Interviewer: The target is a bacterial DUF3459 domain-containing protein, with this sequence: MYRLHQELIGLRRRHRWLHRARTEAVHVANEQLVYRSAGDGGRLLVALNLADAPARVPAPGAGELLAGAATVGGGSAQLPPHGWAVLAG

The starting design is an 89-residue minibinder: GGSFALEAFKLNGKPIIFLFGDYSDDDDNYVYLYELKFKGNTVDIYEVKIPYDYFDELMNSLSEEDFDAKILELFSKYAKKPVLTLSNQ

Here is the predicted structure of the unmutated complex.
């Protein structure tokens, strides 16, 4: 079981991660979620691995890693256990 | 663009996401909590929105075990329907 980290305690701001009208599912499987979200500066791909093991998830068109942790290449993203990433694309 | 912080973990085997970020002045004082329930290739996403000061109080005043239990209670009490359901096509 994971614990909240000190850095979460220090943050005072929120992002509206699941704006339904702007969200499209890319991949849903095996405690894995990848979705695309559109914004003013372009599109974002959000990838989540909720499992206790590392996972490779589809990330079509993914570019720069903007937040979180992932190794991106070949239309996929490698995520650590309980990992997440926000990618340009 | 916006900035945000996200932490993914499991509480008693249930995937929970805390989402913190600064993207909208309207949401400055809130924390959004998300529980993801996977059923095959479908995920139901439940949302709890609580004041940041209340969330901070819970973290500072409760043991790890009591905090986890309180978070799960909030979903049970206030998140009766998913805010979003995503499926592979």
């Amino acid at each position: 079981m994971y614990r909240l980290h000190q850095e979460l305690i220090g943050l005072r701001r929120r992002h509206r991660w699941l704006h339904r009208a702007r969200t499209e599912a890319v991949h849903v499987a095996n405690e894995q979620l990848v979705y695309r979200s559109a914004g003013d500066g372009g599109r974002l791909l959000v990838a989540l691995n909720l499992a206790d093991a590392p996972a490779r998830v589809p990330a079509p068109g993914a570019g720069e890693l903007l937040a979180g942790a992932a190794t991106v290449g070949g239309g996929s993203a490698q995520l650590p256990p309980h990992g997440w990433a926000v990618l340009a694309g | 663009g916006g900035s945000f912080a996200l932490e993914a973990f499991k509480l008693n085997g249930k995937p929970i996401i805390f989402l913190f970020g600064d993207y909208s002045d309207d949401d400055d004082n809130y924390v959004y909590l998300y529980e993801l329930k996977f059923k095959g290739n479908t995920v139901d996403i439940y949302e709890v929105k609580i004041p940041y000061d209340y969330f901070d109080e819970l973290m500072n005043s409760l043991s790890e075990e009591d905090f986890d239990a309180k978070i799960l209670e909030l979903f049970s009490k206030y998140a009766k329907k998913p805010v979003l359901t995503l499926s592979n096509q």

Where do they meet?

Designer: Largely along the target's strands, on a hydrophobic surface that includes Trp17, Val28, Leu33, Leu48, Leu50 and Trp84, with charged residues such as Glu31 alongside. The binder covers it mostly with its own strands. All structures and outcomes here are model predictions, untested by experiment.

Interviewer: What does Ala8→Leu do in the binder's first strand?

Designer: It is predicted to boost binding, and gives us a new working design. Alanine only grazes the target's Leu50 and His82, whereas leucine settles against both and reaches Leu48 and Trp84. The larger side chain probably fills a hydrophobic space that a methyl group leaves open.

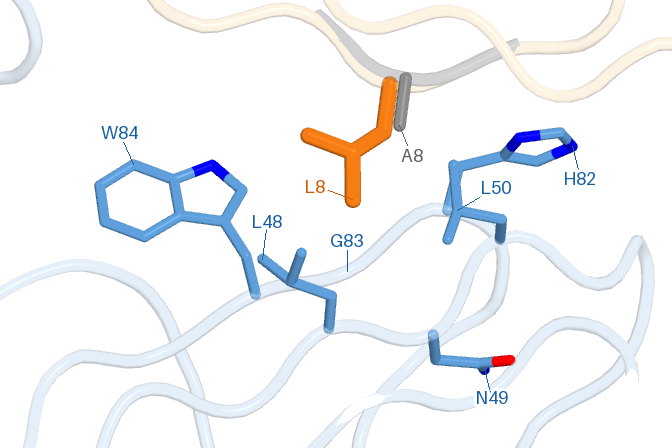
Ala8→Leu near the target's Leu48, Leu50, His82 and Trp84, with the old side chain gray, the new one orange and target residues blue. Throughout, dashed lines are the polar contacts of just the one model drawn; some don't hold up in repeat predictions, and the text doesn't count them.

Interviewer: And Tyr23→Asp, in a binder loop?

Designer: Predicted affinity decreases, so tyrosine stays. Its ring lies against the target's Arg16, while aspartate finds no lasting partner despite its complementary charge. The salt bridge from binder Lys10 to target Asp52 also disappears, so the cost may not be purely local.

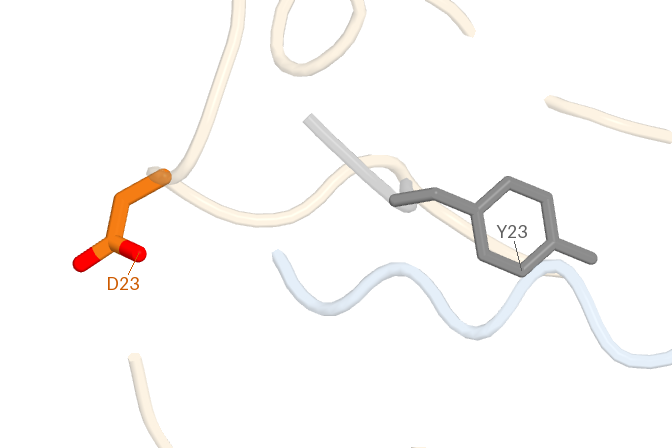
Tyr23→Asp, with no target residue close enough to be drawn.

Interviewer: How does Ile16→Thr fare in the second strand?

Designer: It ranks about the same and is left out. Isoleucine has no stable contact, and threonine just brushes the target's Leu50. The binder repositions, gaining contacts with target Met1 and, through its Phe20, with Trp17, but losing others with Leu50, Trp17 and Arg16. These may offset each other.

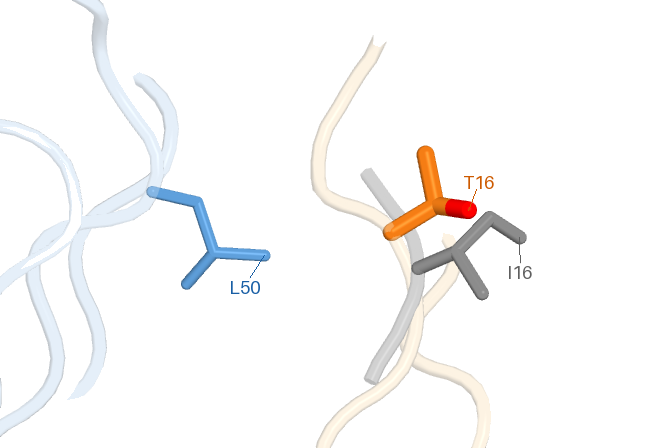
Ile16→Thr beside the target's Leu50.

Interviewer: What about the loop mutation Ser24→Asp?

Designer: It is predicted to be harmless, but isn't adopted. Serine is unengaged, and aspartate only skims the target's Arg12 and Arg16, forming no salt bridge. Binder Leu6 and Leu19 lose touch with target Trp17, and binder Tyr23 with Arg16, at no evident cost.

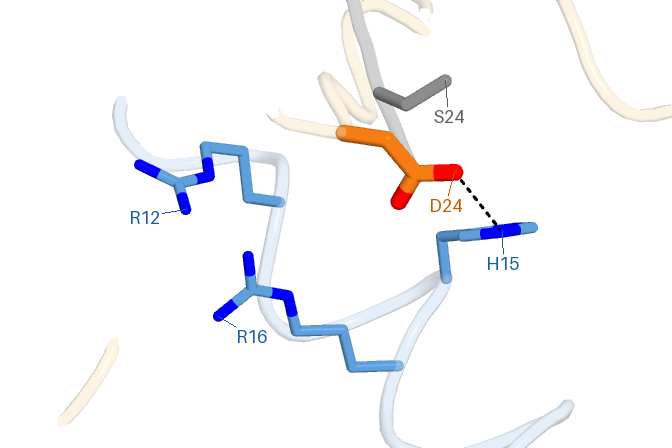
Ser24→Asp near the target's Arg12, His15 and Arg16.

Interviewer: What happens with Pro15→Asn, in the second strand?

Designer: This is expected to enhance affinity, and joins Leu8 in the working design. Asparagine keeps proline's contact with the target's Leu50 and adds a hydrogen bond to Glu31, which proline cannot donate. As the binder resettles, its Lys10 also hydrogen-bonds to the backbone of Leu50. These polar links plausibly outweigh the contacts lost between binder Leu6 and target Trp17, and between binder Tyr23 and target Arg16.

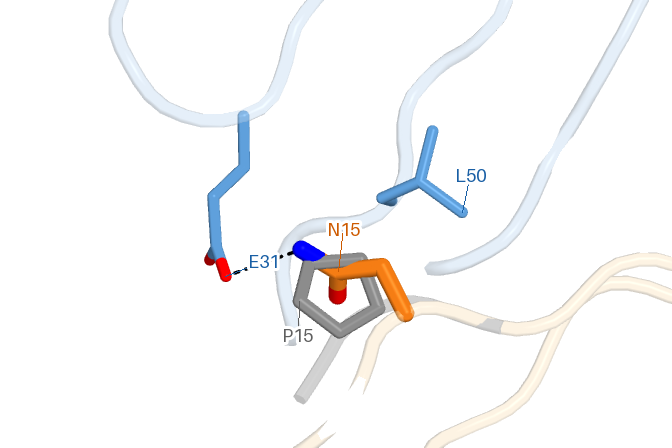
Pro15→Asn with the target's Glu31 and Leu50.

Interviewer: Does Ala5→Gly matter in the first strand?

Designer: Predicted affinity is essentially unchanged, and alanine stays. Neither residue holds a consistent contact in this comparison, so the methyl group seems to contribute little.

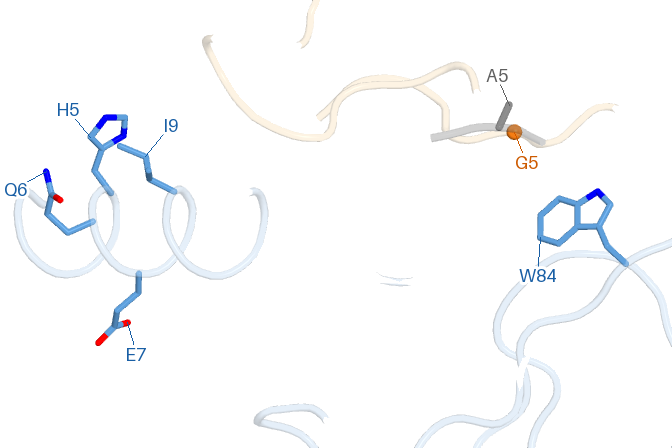
Ala5→Gly near the target's His5, Gln6, Ile9 and Trp84.

Interviewer: Take Tyr32→Gln + Glu64→Pro, in the third strand and second helix.

Designer: The pair is predicted to be harmless and isn't kept. Tyrosine's faint contact with the target's His19 disappears, and position 64 is unengaged either way, so there is little interface to lose.

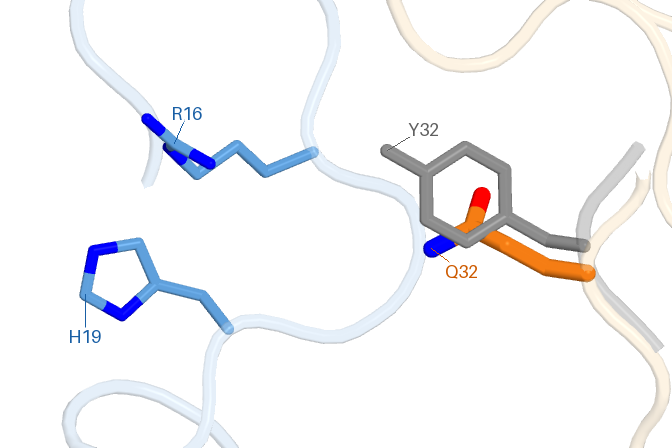
Tyr32→Gln near the target's Arg16 and His19.

Interviewer: What comes of Phe4→Tyr, in the first strand?

Designer: It ranks level with the working design, which keeps phenylalanine. That ring rests on the target's Leu11. With the added hydroxyl, the binder sits differently and the ring only glances off target Leu8, Arg12 and Trp84.

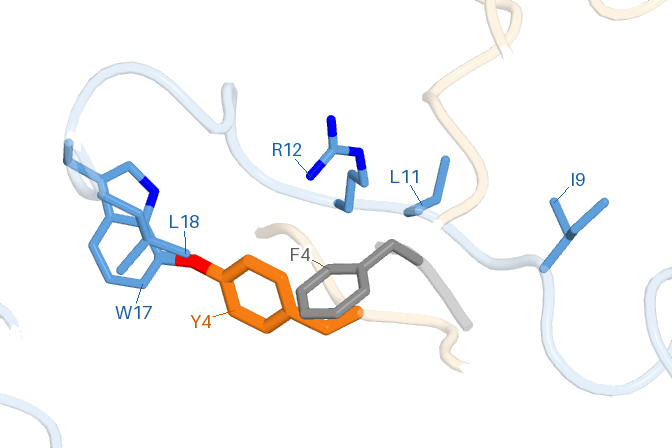
Phe4→Tyr among the target's Ile9, Leu11, Arg12, Trp17 and Leu18.

Interviewer: And Phe4→Tyr + Asp26→Glu, which includes a loop position?

Designer: Predicted affinity holds steady, and neither is retained. Here tyrosine leaves the target's Leu11 for Trp17 and Trp84, and binder Leu6 regains Trp17. Neither acid at 26 engages the target in this comparison. The ring at 4 seems to have several comparable placements.

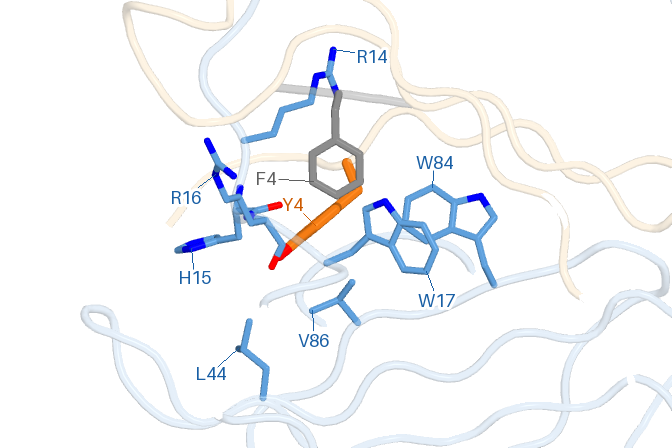
Phe4→Tyr near the target's Trp17, Trp84 and Val86.

Interviewer: How about Asn41→Tyr, in a binder loop?

Designer: No real change in affinity is expected, so asparagine remains. It lightly touches the target's Val28, while tyrosine leans on Ala29. Covering so small a side chain may bury too little surface to matter.

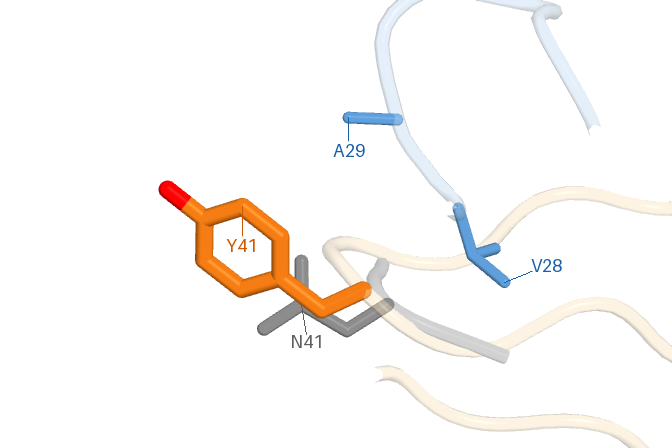
Asn41→Tyr beside the target's Val28 and Ala29.

Interviewer: What follows from Glu7→Gln + Lys10→Pro, both in the first strand?

Designer: They are predicted to diminish binding sharply, and are dropped. Lysine's salt bridge to the target's Glu31 and hydrogen bond to the Leu50 backbone give way to proline resting against His82. The binder moves, and its Asn15 loses Glu31 too. Glutamine reaches target Met1, where glutamate had no partner. I suspect proline, which removes the charge and fits strands poorly, but this step doesn't separate the two mutations.

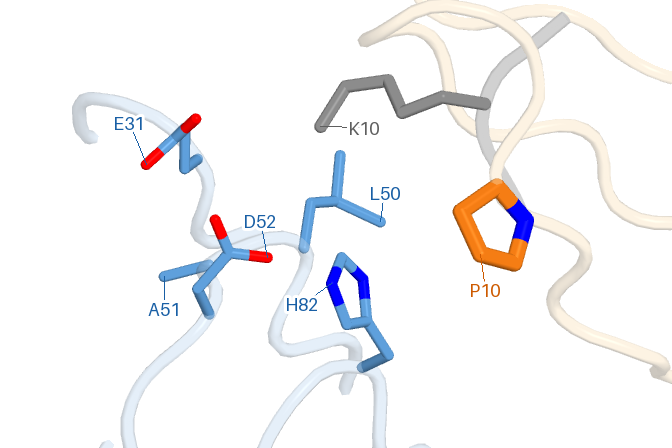
Lys10→Pro near the target's Glu31, Leu50, Asp52 and His82.

Interviewer: What does Glu47→Asp do in the fourth strand?

Designer: It is predicted to be harmless, though glutamate stays. Glutamate lies against the target's His19 and hydrogen-bonds to it. The shorter aspartate does neither, and the binder's placement changes, which suggests that this bond is dispensable.

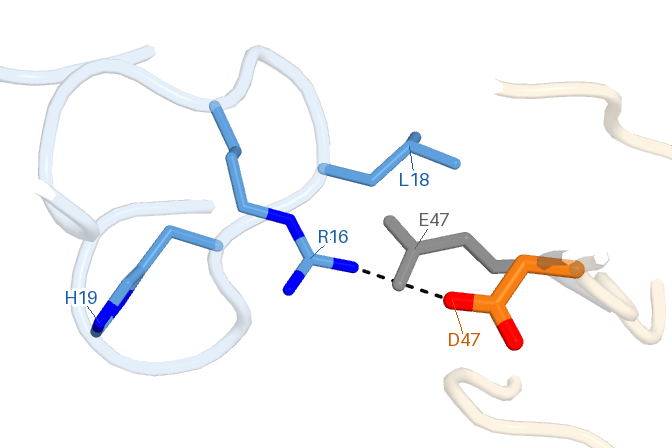
Glu47→Asp near the target's Arg16, Leu18 and His19.

Interviewer: And Gly2→Ser + Asn88→Ala, at opposite ends of the binder?

Designer: Predicted affinity increases, and both enter the working design. Serine brushes the target's Gly10 and Leu11, where glycine made no contact. Asn88 touched target Val28 and hydrogen-bonded to its backbone; alanine instead nestles against Ala25 and His27, while binder Asn41 takes over the bond to Val28. That may add packing while keeping the backbone satisfied, but neither mutation can be credited alone.

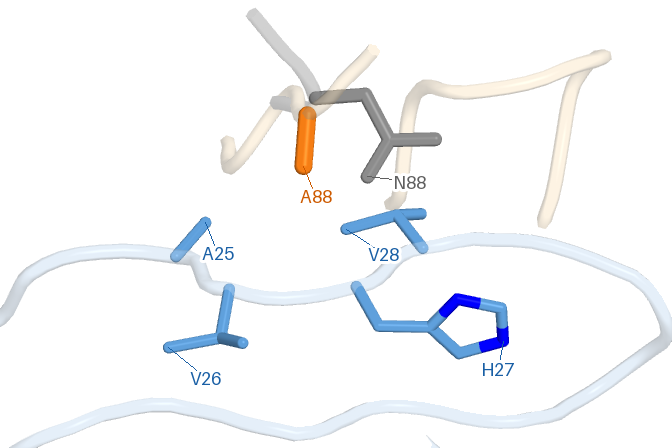
Asn88→Ala alongside the target's Ala25, Val26, His27 and Val28.

Interviewer: What about Ser3→Gly, in the N-terminal loop?

Designer: It ranks worse, so serine stays. Serine grazes the target's Ile9 and Leu11, and glycine only Leu11, a difference that explains little. The binder also shifts, its Ile17 meeting target Leu50 and its Asn41 losing the bond to Val28. Glycine's flexibility might loosen the arrangement.

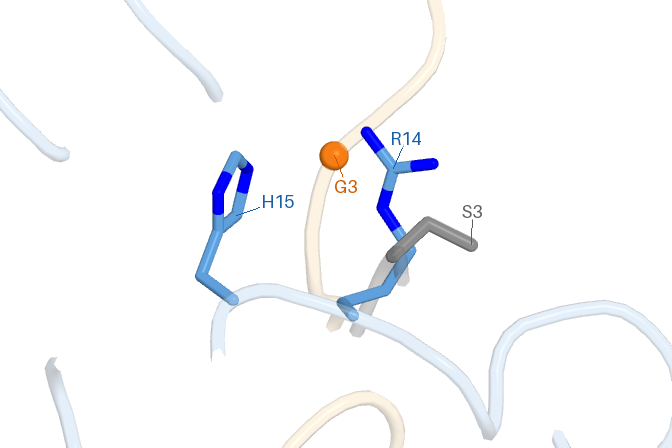
Ser3→Gly with the target's Arg14 and His15.

Interviewer: How does Tyr34→Lys fare in the third strand?

Designer: It is expected to reduce affinity and is set aside. Tyrosine lies against the target's Trp17 and Leu18, and lysine holds neither. A flexible, charged chain is probably a poor substitute for a flat ring on this hydrophobic patch. The binder moves and its Tyr23 meets target His19, apparently without compensating.

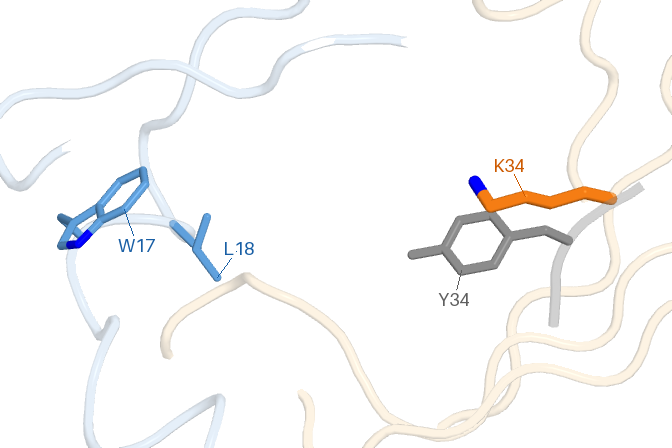
Tyr34→Lys next to the target's Trp17 and Leu18.

Interviewer: And Val83→Ser, in the fifth strand?

Designer: It ranks about the same, and valine is kept. Valine's backbone hydrogen-bonds to the target's Arg20, while serine has no persistent contact. That bond appears to carry little weight alone.

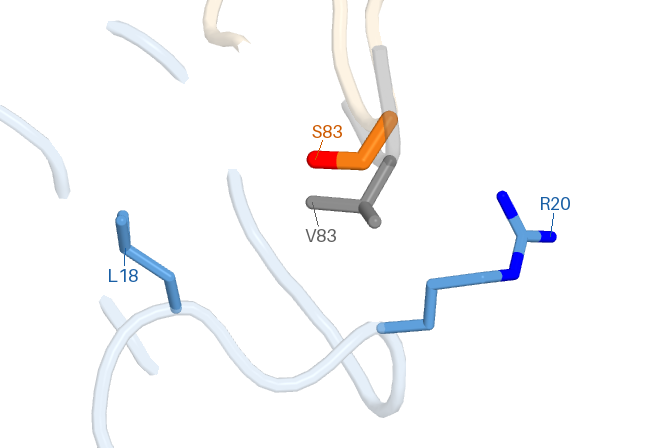
Val83→Ser near the target's Leu18 and Arg20.

Interviewer: Which design comes out best overall?

Designer: The one carrying Gly2→Ser + Ala8→Leu + Pro15→Asn + Asn88→Ala. It ranks far better than the start, and its interface is predicted with confidence. Its sequence is: GSSFALELFKLNGKNIIFLFGDYSDDDDNYVYLYELKFKGNTVDIYEVKIPYDYFDELMNSLSEEDFDAKILELFSKYAKKPVLTLSAQ

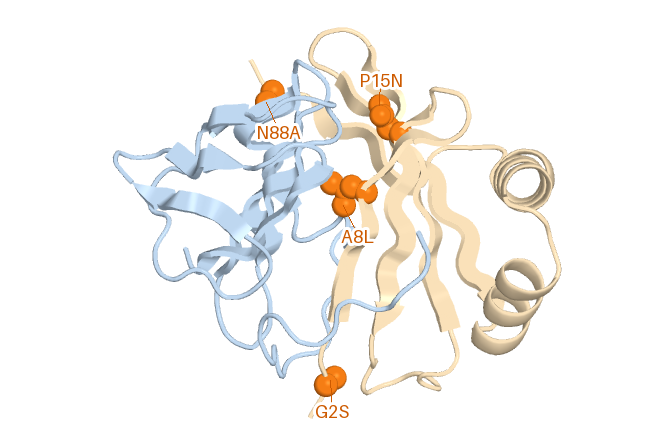
The final complex, with the target pale blue, the binder pale orange and side chains that differ from the start as orange spheres.

Interviewer: So what does this target want from a binder?

Designer: The predictions favor hydrophobic coverage with well-placed polar links. On the binder, that means leucine at 8 against the target's Leu48, Leu50, His82 and Trp84, and an aromatic ring at 34 over Trp17 and Leu18. Beside Leu8, they favor a hydrogen-bond donor at 15 for target Glu31, and lysine at 10, which in the final model bridges Glu31 and Asp52. Serine at 2 and alanine at 88 are favored as a pair.

Binder Phe38, Val43 and Leu86 cover the surface around target Val28 and Leu33, and binder Leu6 forms a backbone hydrogen bond to Trp84, though no step probes these. Position 4 accepts phenylalanine or tyrosine, and the mutations at 5, 16, 24, 26, 32, 41, 47, 64 and 83 make little predicted difference. The predictions argue against aspartate at 23, lysine at 34, glycine at 3 and, most strongly, proline at 10 combined with glutamine at 7.